# Mutating a minibinder against a DUF3368 domain-containing protein

Target, from unclassified Candidatus Bathyarchaeota: MSASSDAGPLIWLARCGNLRLLEKLYSGIVIPEAVYEEAVTRGIEEGYEDALIIRGAVEAGWIRVLKPSGRFMDEVKAGERRRGVELGEGEREAMALALMEGARAFLTDDEDAHRAGVSLGLEPWGVLHVILVSVRGRLMDKRQVRVALGKMLEGGFWLSPGIIHGFHEALDKL

Starting binder: MSKDEFLEFLKAFAEAVARFRRRRRRRDYDDDEDRLDEDDKDIRYLLRFFPGPVDDDEDELLRLL

Structure prediction before any mutation:
Amino acid sequence: MSASSDAGPLIWLARCGNLRLLEKLYSGIVIPEAVYEEAVTRGIEEGYEDALIIRGAVEAGWIRVLKPSGRFMDEVKAGERRRGVELGEGEREAMALALMEGARAFLTDDEDAHRAGVSLGLEPWGVLHVILVSVRGRLMDKRQVRVALGKMLEGGFWLSPGIIHGFHEALDKL
Amino acid sequence: MSKDEFLEFLKAFAEAVARFRRRRRRRDYDDDEDRLDEDDKDIRYLLRFFPGPVDDDEDELLRLL
């Protein structure tokens, strides 16, 4: 089953060395040109190493860059209006690609995009959710999860202290 | 991990978050509005791990409200 993604989950997974989790969890990742521009083109211009890792995944063919049709874009925009939210261009296009490709999963850490995706029948997944599913699938152990989370937090991924503490405590009980 | 085991993990996660917030509240009682905003954000974040409708067996997370 394939998934679509906005730029954030790709960037954060690449930064913690775990972009390949997506290859193992999904049959393929589809992204719009706006997401490629943000995650790869601008990232390379700014000297970010994660951009090179994401580019490698596109060159290897398991991340595909596609353009959504206007029909699916109209459906996403109608969902935005029903929710009273304004989405970024990449989020809008990534959700449209999910609908177009029949993918259920849509990777995002944005709350408005999450709610919009749910209203369209998609399953939005944030980076921490991907990591937890990877533990469930035995692609990561608890130590690897803690290392990955630490790298993301050091790189600027934000979680509240309560979420961070609770996550580690729950991991101890696995 | 089964669906039931995953749900048990999520409940443990939510309980640990709630315990942490109760300890912090005992030390920082200067503004209830700021504390309520943080609680709302954490609860909404935790709810994102439940992609479908929350049933009665999954309502323990919501009782943090």

The binder's first two helices meet a largely hydrophobic site around target Leu128, Leu132, Ile163 and Phe167, bordered by charged residues. Below, positions up to 65 belong to the binder and higher numbers to the target. Nothing is measured: all structures and effects on binding are model predictions.

## Round 1: p.Phe13Val, p.Ile43Leu

What do these mutations do to predicted binding?

Result: They strengthen it greatly and are both kept. In helix 1, Phe13 touches Ile163, Gly166 and Phe167, whereas Val13 meets Gly166 and Ala170. In helix 2, Leu43 reaches Ile163, where Ile43 has no steady contact. The binder shifts, and Glu5 gains a salt bridge with Arg136. A smaller residue 13 may permit better seating, but neither mutation is tested alone.

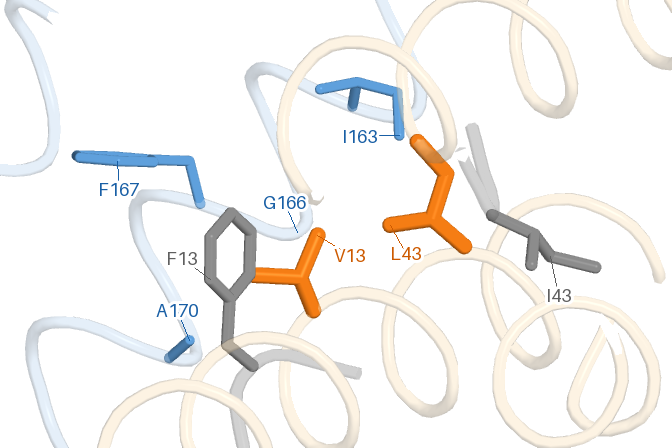
p.Phe13Val and p.Ile43Leu near Ile163, Gly166, Phe167 and Ala170, with old side chains gray, new ones orange and target residues blue. Only one of the repeated predictions is pictured each time, with dashes for its possible hydrogen bonds; the text counts only contacts that most of the models share.

## Round 2: p.Asp42Ser

After p.Asp42Ser, does predicted binding go down?

Result: No, it goes up, and the mutation is kept. In helix 2, Ser42 retains aspartate's hydrogen bond to the Ser160 backbone and trades Leu159 contact for Trp158. Val13 now reaches Ile163 and Phe167. A small, neutral side chain probably sits more easily among these hydrophobic neighbours.

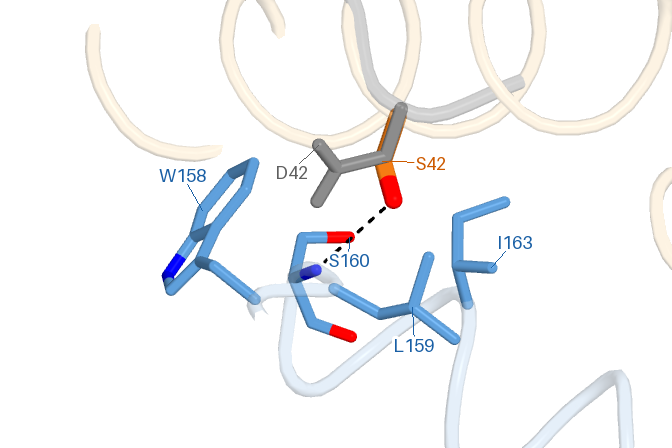
p.Asp42Ser beside Trp158, Leu159, Ser160 and Ile163.

## Round 3: p.Val17Ile, p.Tyr45Trp, p.Phe49Met

Do these mutations cost any predicted binding?

Result: Yes, a great deal. In helix 2, Trp45 loses tyrosine's contacts with Glu111 and Leu159 and its hydrogen bond to Asp109. Met49 abandons Phe49's place against Gly126, Leu128 and Phe157. Ile17, in helix 1, adds Gly162. Tryptophan's bulk may displace its neighbour, though the effects cannot be separated.

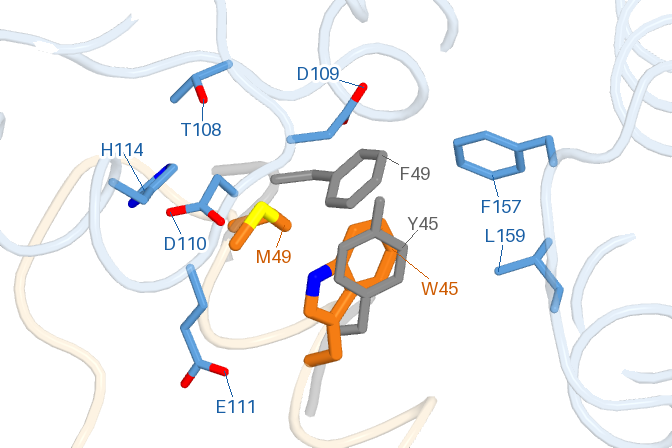
p.Phe49Met and p.Tyr45Trp near Asp109, Glu111, His114 and Phe157.

## Round 4: p.Phe9Tyr, p.Glu38Ala

Is this variant predicted to bind more strongly than the best design so far?

Result: No, much more weakly. In helix 1, Tyr9 keeps phenylalanine's contacts and adds more, including a hydrogen bond to the Phe167 backbone. However, Met1 and Phe6 leave Leu132, and Ala38 in helix 2 loses Trp158. Local gains may come at their neighbours' expense.

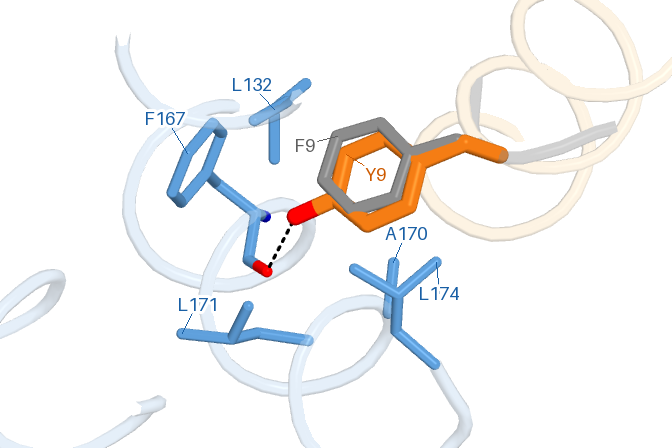
p.Phe9Tyr among Leu132, Phe167, Ala170, Leu171 and Leu174.

## Round 5: p.Glu38Gly, p.Tyr45Arg, p.Gly52Thr

What do these mutations do to predicted binding?

Result: They weaken it sharply. Arg45 bonds to the Trp158 backbone but retains only Phe157 of tyrosine's partners. Gly38 scarcely reaches Trp158, and Thr52, in the loop after helix 2, loses glycine's backbone hydrogen bond to His114. Any of these losses could contribute.

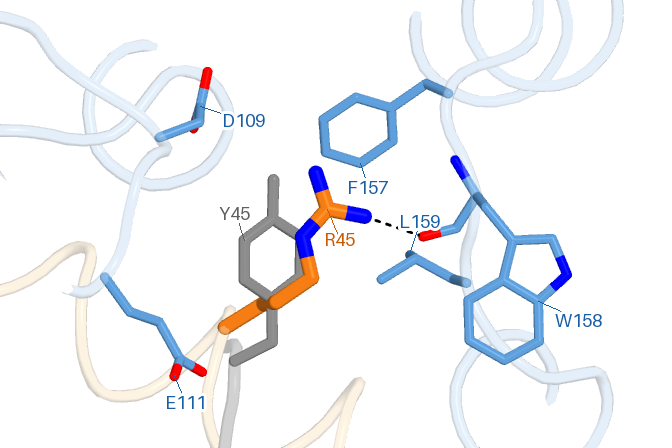
p.Tyr45Arg near Asp109, Phe157, Trp158 and Leu159.

## Round 6: p.Arg48Lys, p.Phe49Arg

After these mutations, does predicted binding fall?

Result: Yes, steeply. Lys48 and Arg49, in helix 2, form salt bridges with Glu111 and Asp109 respectively. Yet position 49 loses Val127, Leu128, Phe157 and its backbone bond to Gly126. Charge pairing apparently cannot replace that hydrophobic packing.

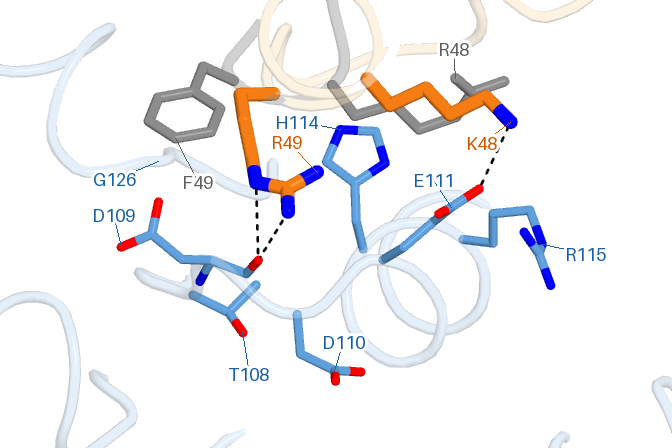
p.Phe49Arg and p.Arg48Lys near Asp109, Glu111 and Gly126.

## Round 7: p.Phe6Leu, p.Phe9Arg, p.Asp39Phe

Do these mutations carry a predicted cost in binding?

Result: Yes, a heavy one, and no reliable bound arrangement emerges. The mutations remove two helix 1 rings from Leu132 and the side chain in helix 2 that hydrogen-bonds to Ser160. Arginine seems poorly suited to Phe9's hydrophobic surroundings.

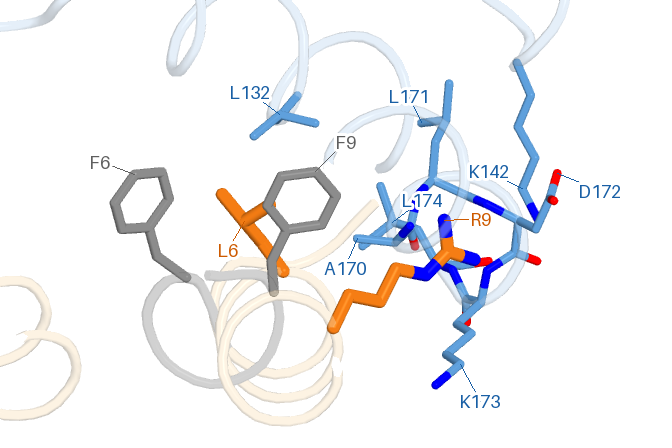
p.Phe9Arg and p.Phe6Leu laid onto the earlier design's pose, near Leu132, Ala170 and Leu171.

## Round 8: p.Phe6Lys

Is the p.Phe6Lys variant a stronger predicted binder than the best design so far?

Result: No, far weaker, and its placement is uncertain. Phe6 rests against His129 and Leu132. This mutation acts alone, suggesting that a flexible, charged chain cannot replace the ring.

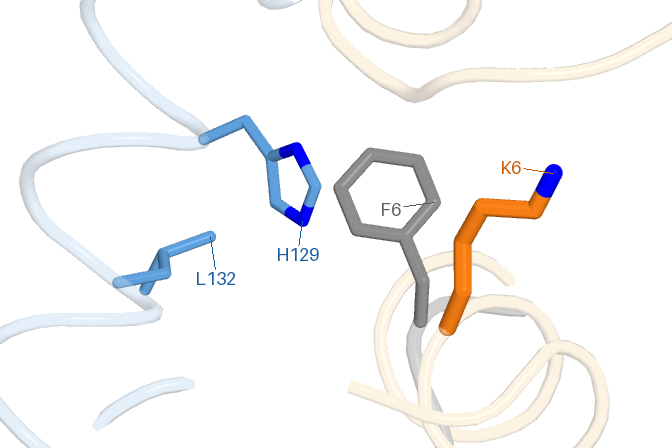
p.Phe6Lys beside His129 and Leu132.

## Round 9: p.Glu5Phe, p.Val17Ile, p.Tyr45Phe

How do these mutations affect predicted binding?

Result: They weaken it greatly, leaving no trustworthy pose. Phe5 cannot form glutamate's salt bridge with Arg136, Phe45 lacks tyrosine's hydroxyl, and Ile17 enlarges a residue facing Ile163. Their individual contributions are unknown.

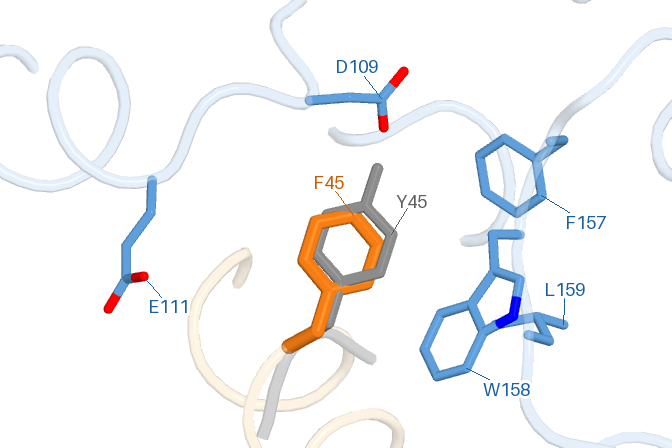
p.Tyr45Phe near Asp109, Glu111, Phe157 and Leu159.

## Round 10: p.Phe9Met, p.Pro51Leu

Does predicted binding drop after these mutations?

Result: Yes, sharply, and the binder cannot be placed with confidence. Phe9 lies against Leu132, Phe167 and Ala170, and loop residue Pro51 against Glu123, Pro124, Trp125 and His129. Both replacements are hydrophobic but more flexible, so shape may matter.

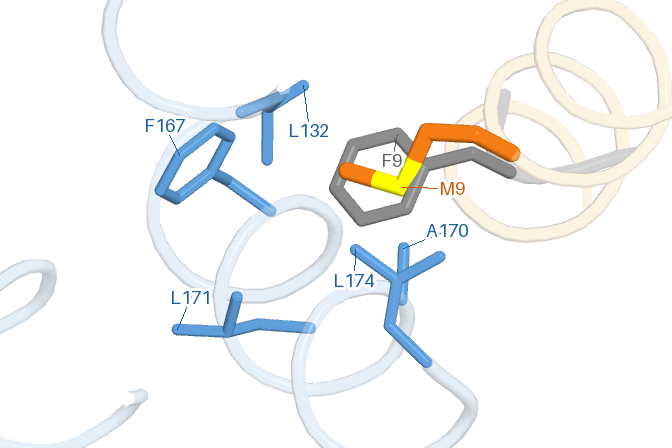
p.Phe9Met near Leu132, Phe167 and Ala170.

## Round 11: p.Glu5Lys, p.Phe20Ile, p.Phe49Leu

Do these mutations cost any predicted binding?

Result: Yes, a large amount. Lys5 loses the salt bridge, and its charge may repel Arg136. Leu49 keeps Gly126 and Leu128 but loses Asp109, Phe157 and the backbone bond. Ile20, in helix 1, still touches His165.

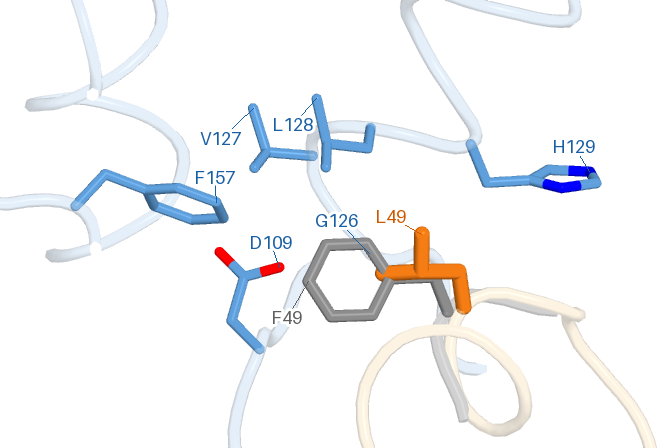
p.Phe49Leu near Gly126, Leu128, His129 and Phe157.

## Round 12: p.Glu5Gly, p.Phe50Ser

Is this variant expected to bind more strongly than the best design so far?

Result: No, far more weakly. Gly5 gives up Arg136. In the loop, Ser50 preserves the backbone bond to His114 but loses phenylalanine's packing against His129. Either loss could matter.

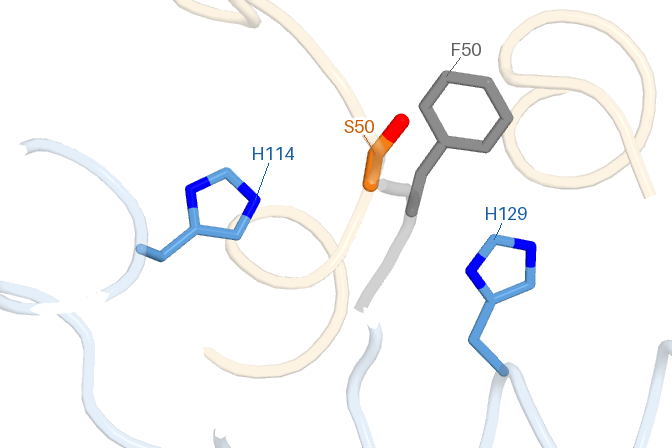
p.Phe50Ser beside His114 and His129.

## Round 13: p.Phe50Met

What does p.Phe50Met do to predicted binding?

Result: It weakens it greatly. The His114 backbone bond again survives while the His129 contact disappears. With no other mutation present, this suggests that position 50 needs its aromatic ring.

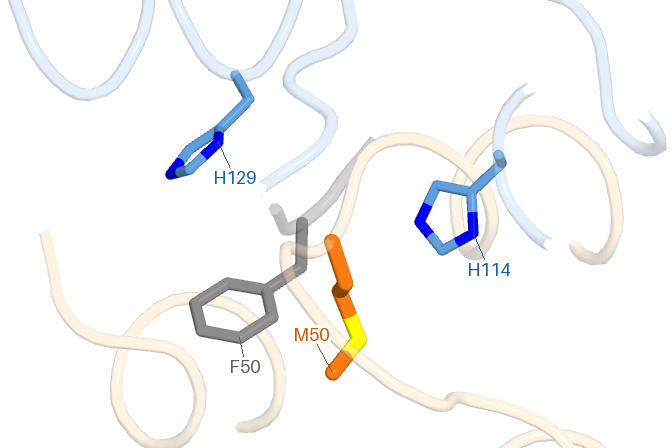
p.Phe50Met beside His114 and His129.

## Round 14: p.Ser2Thr, p.Phe20Val, p.Phe49Met

After these mutations, does predicted binding go down?

Result: No, it rises, and all three are kept. Unlike in round 3, Met49 holds phenylalanine's contacts with Gly126, Leu128 and Phe157, and the backbone bond. Val20 only grazes His165, Val17 gains Gly162, and position 2, near the N-terminus, still has no steady contact. These contacts do not clearly explain the gain.

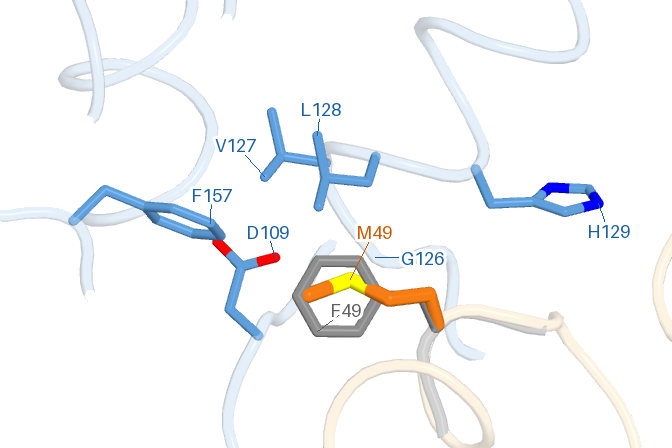
p.Phe49Met near Asp109, Gly126, Leu128 and Phe157.

## Round 15: p.Leu43Tyr

Does p.Leu43Tyr carry a predicted cost in binding?

Result: Yes, a large one. Tyr43 still touches Ile163, but Tyr45 loses packing against Asp109 and Phe157, and Val17 leaves Gly162. The larger ring probably disturbs how the helices sit.

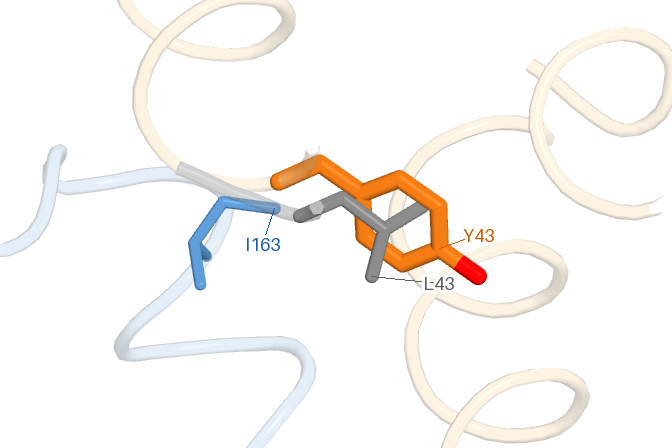
p.Leu43Tyr beside Ile163.

## Round 16: p.Glu5Gln, p.Leu46Pro

Is this variant a stronger predicted binder than the best design so far?

Result: No, much weaker, with no dependable pose. Gln5 lacks the charge that pairs with Arg136. Proline replaces a leucine resting on Leu159 and Ile163 and, lacking a backbone NH, may distort helix 2.

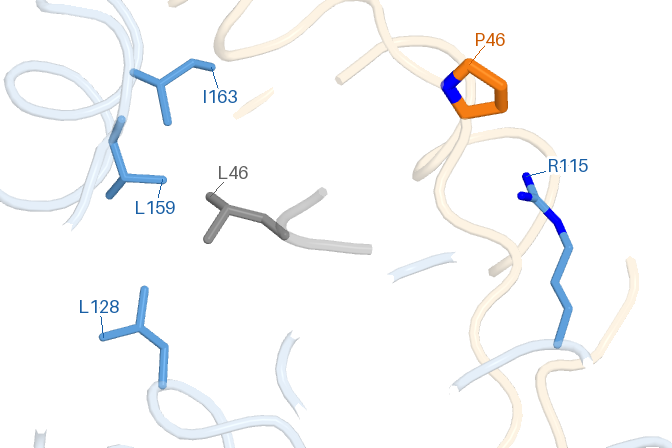
p.Leu46Pro laid onto the earlier design's pose, near Leu128, Leu159 and Ile163.

## Round 17: p.Met1Ala, p.Arg48Phe, p.Met49Ile

What do these mutations do to predicted binding?

Result: They weaken it sharply. Phe48 keeps arginine's contacts without placing a positive charge near Arg115. However, Ala1 loses Leu132, Ile49 loses Phe157, and Pro51 leaves Pro124 and Trp125. The lost packing may outweigh any relief from repulsion.

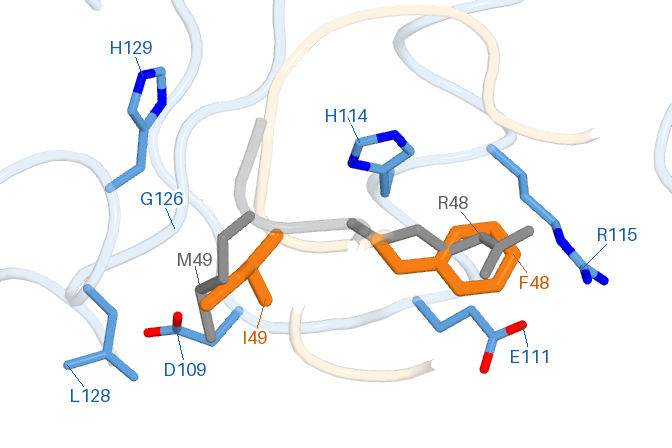
p.Met49Ile and p.Arg48Phe near Glu111, Arg115, Gly126 and Leu128.

## Round 18: p.Glu5Tyr, p.Arg48Tyr, p.Pro51Thr

Does predicted binding fall after these mutations?

Result: Yes, steeply. Tyr5 exchanges the salt bridge for packing on Leu132 and Arg136 and a hydrogen bond to the Leu132 backbone. Tyr48 bonds to Arg115. Thr51 loses all of proline's contacts, which the new bonds apparently cannot offset.

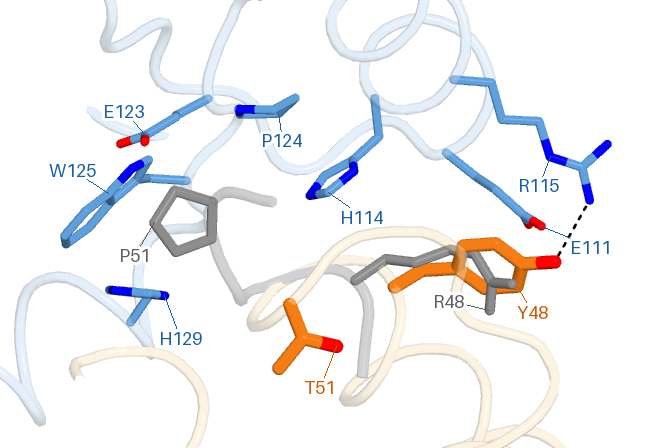
p.Arg48Tyr and p.Pro51Thr near His114, Arg115, Pro124 and Trp125.

## Round 19: p.Arg19Glu, p.Phe50Leu, p.Pro51Glu

Do these mutations cost any predicted binding?

Result: Yes, a great deal. In helix 1, Glu19 loses arginine's salt bridge with Glu169. Leu50 and Glu51 give up His129 and the Glu123 to Trp125 stretch, merely brushing His114. The loop seems to lose its hold.

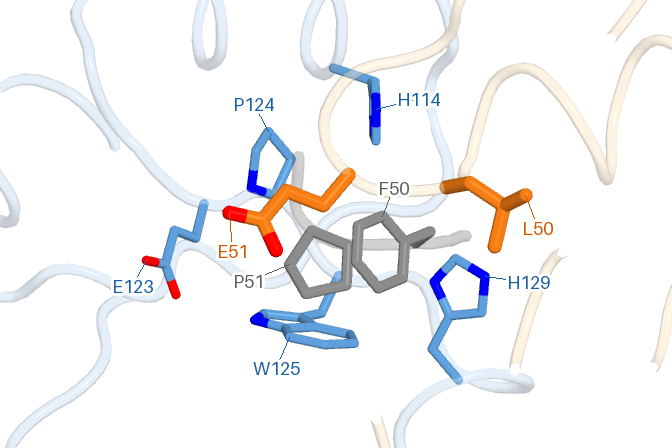
p.Pro51Glu and p.Phe50Leu near His114, Glu123, Trp125 and His129.

## What this target wants from a binder

The best design overall comes from round 14: MTKDEFLEFLKAVAEAVARVRRRRRRRDYDDDEDRLDEDDKSLRYLLRMFPGPVDDDEDELLRLL

It carries p.Ser2Thr, p.Phe13Val, p.Phe20Val, p.Asp42Ser, p.Ile43Leu and p.Phe49Met. Its interface is modelled with confidence, and its predicted binding is far stronger than the starting design's.

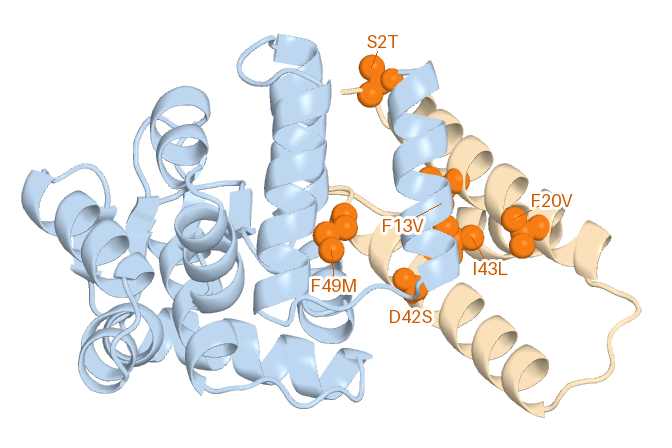
The final complex, with the target pale blue, the binder pale orange and side chains that differ from the start as orange spheres.

Single mutations give the clearest guidance. The predictions favor phenylalanine at binder positions 6 and 50, both against target His129, a small, neutral serine at 42 beside Ser160, and leucine over tyrosine at 43 against Ile163.

Combined mutations give less certain support to Phe9 on the Leu132 and Phe167 patch, a compact Val13, Tyr45 and Leu46 against Leu159, and methionine or phenylalanine at 49, reaching Leu128 and Phe157. Pro51 and Gly52 appear to seat the loop, while Glu5 and Arg19 pair with Arg136 and Glu169.

The predictions argue against charges at hydrophobic contacts, extra bulk at 43 or 45, proline within helix 2, and giving up established packing for a new hydrogen bond or salt bridge.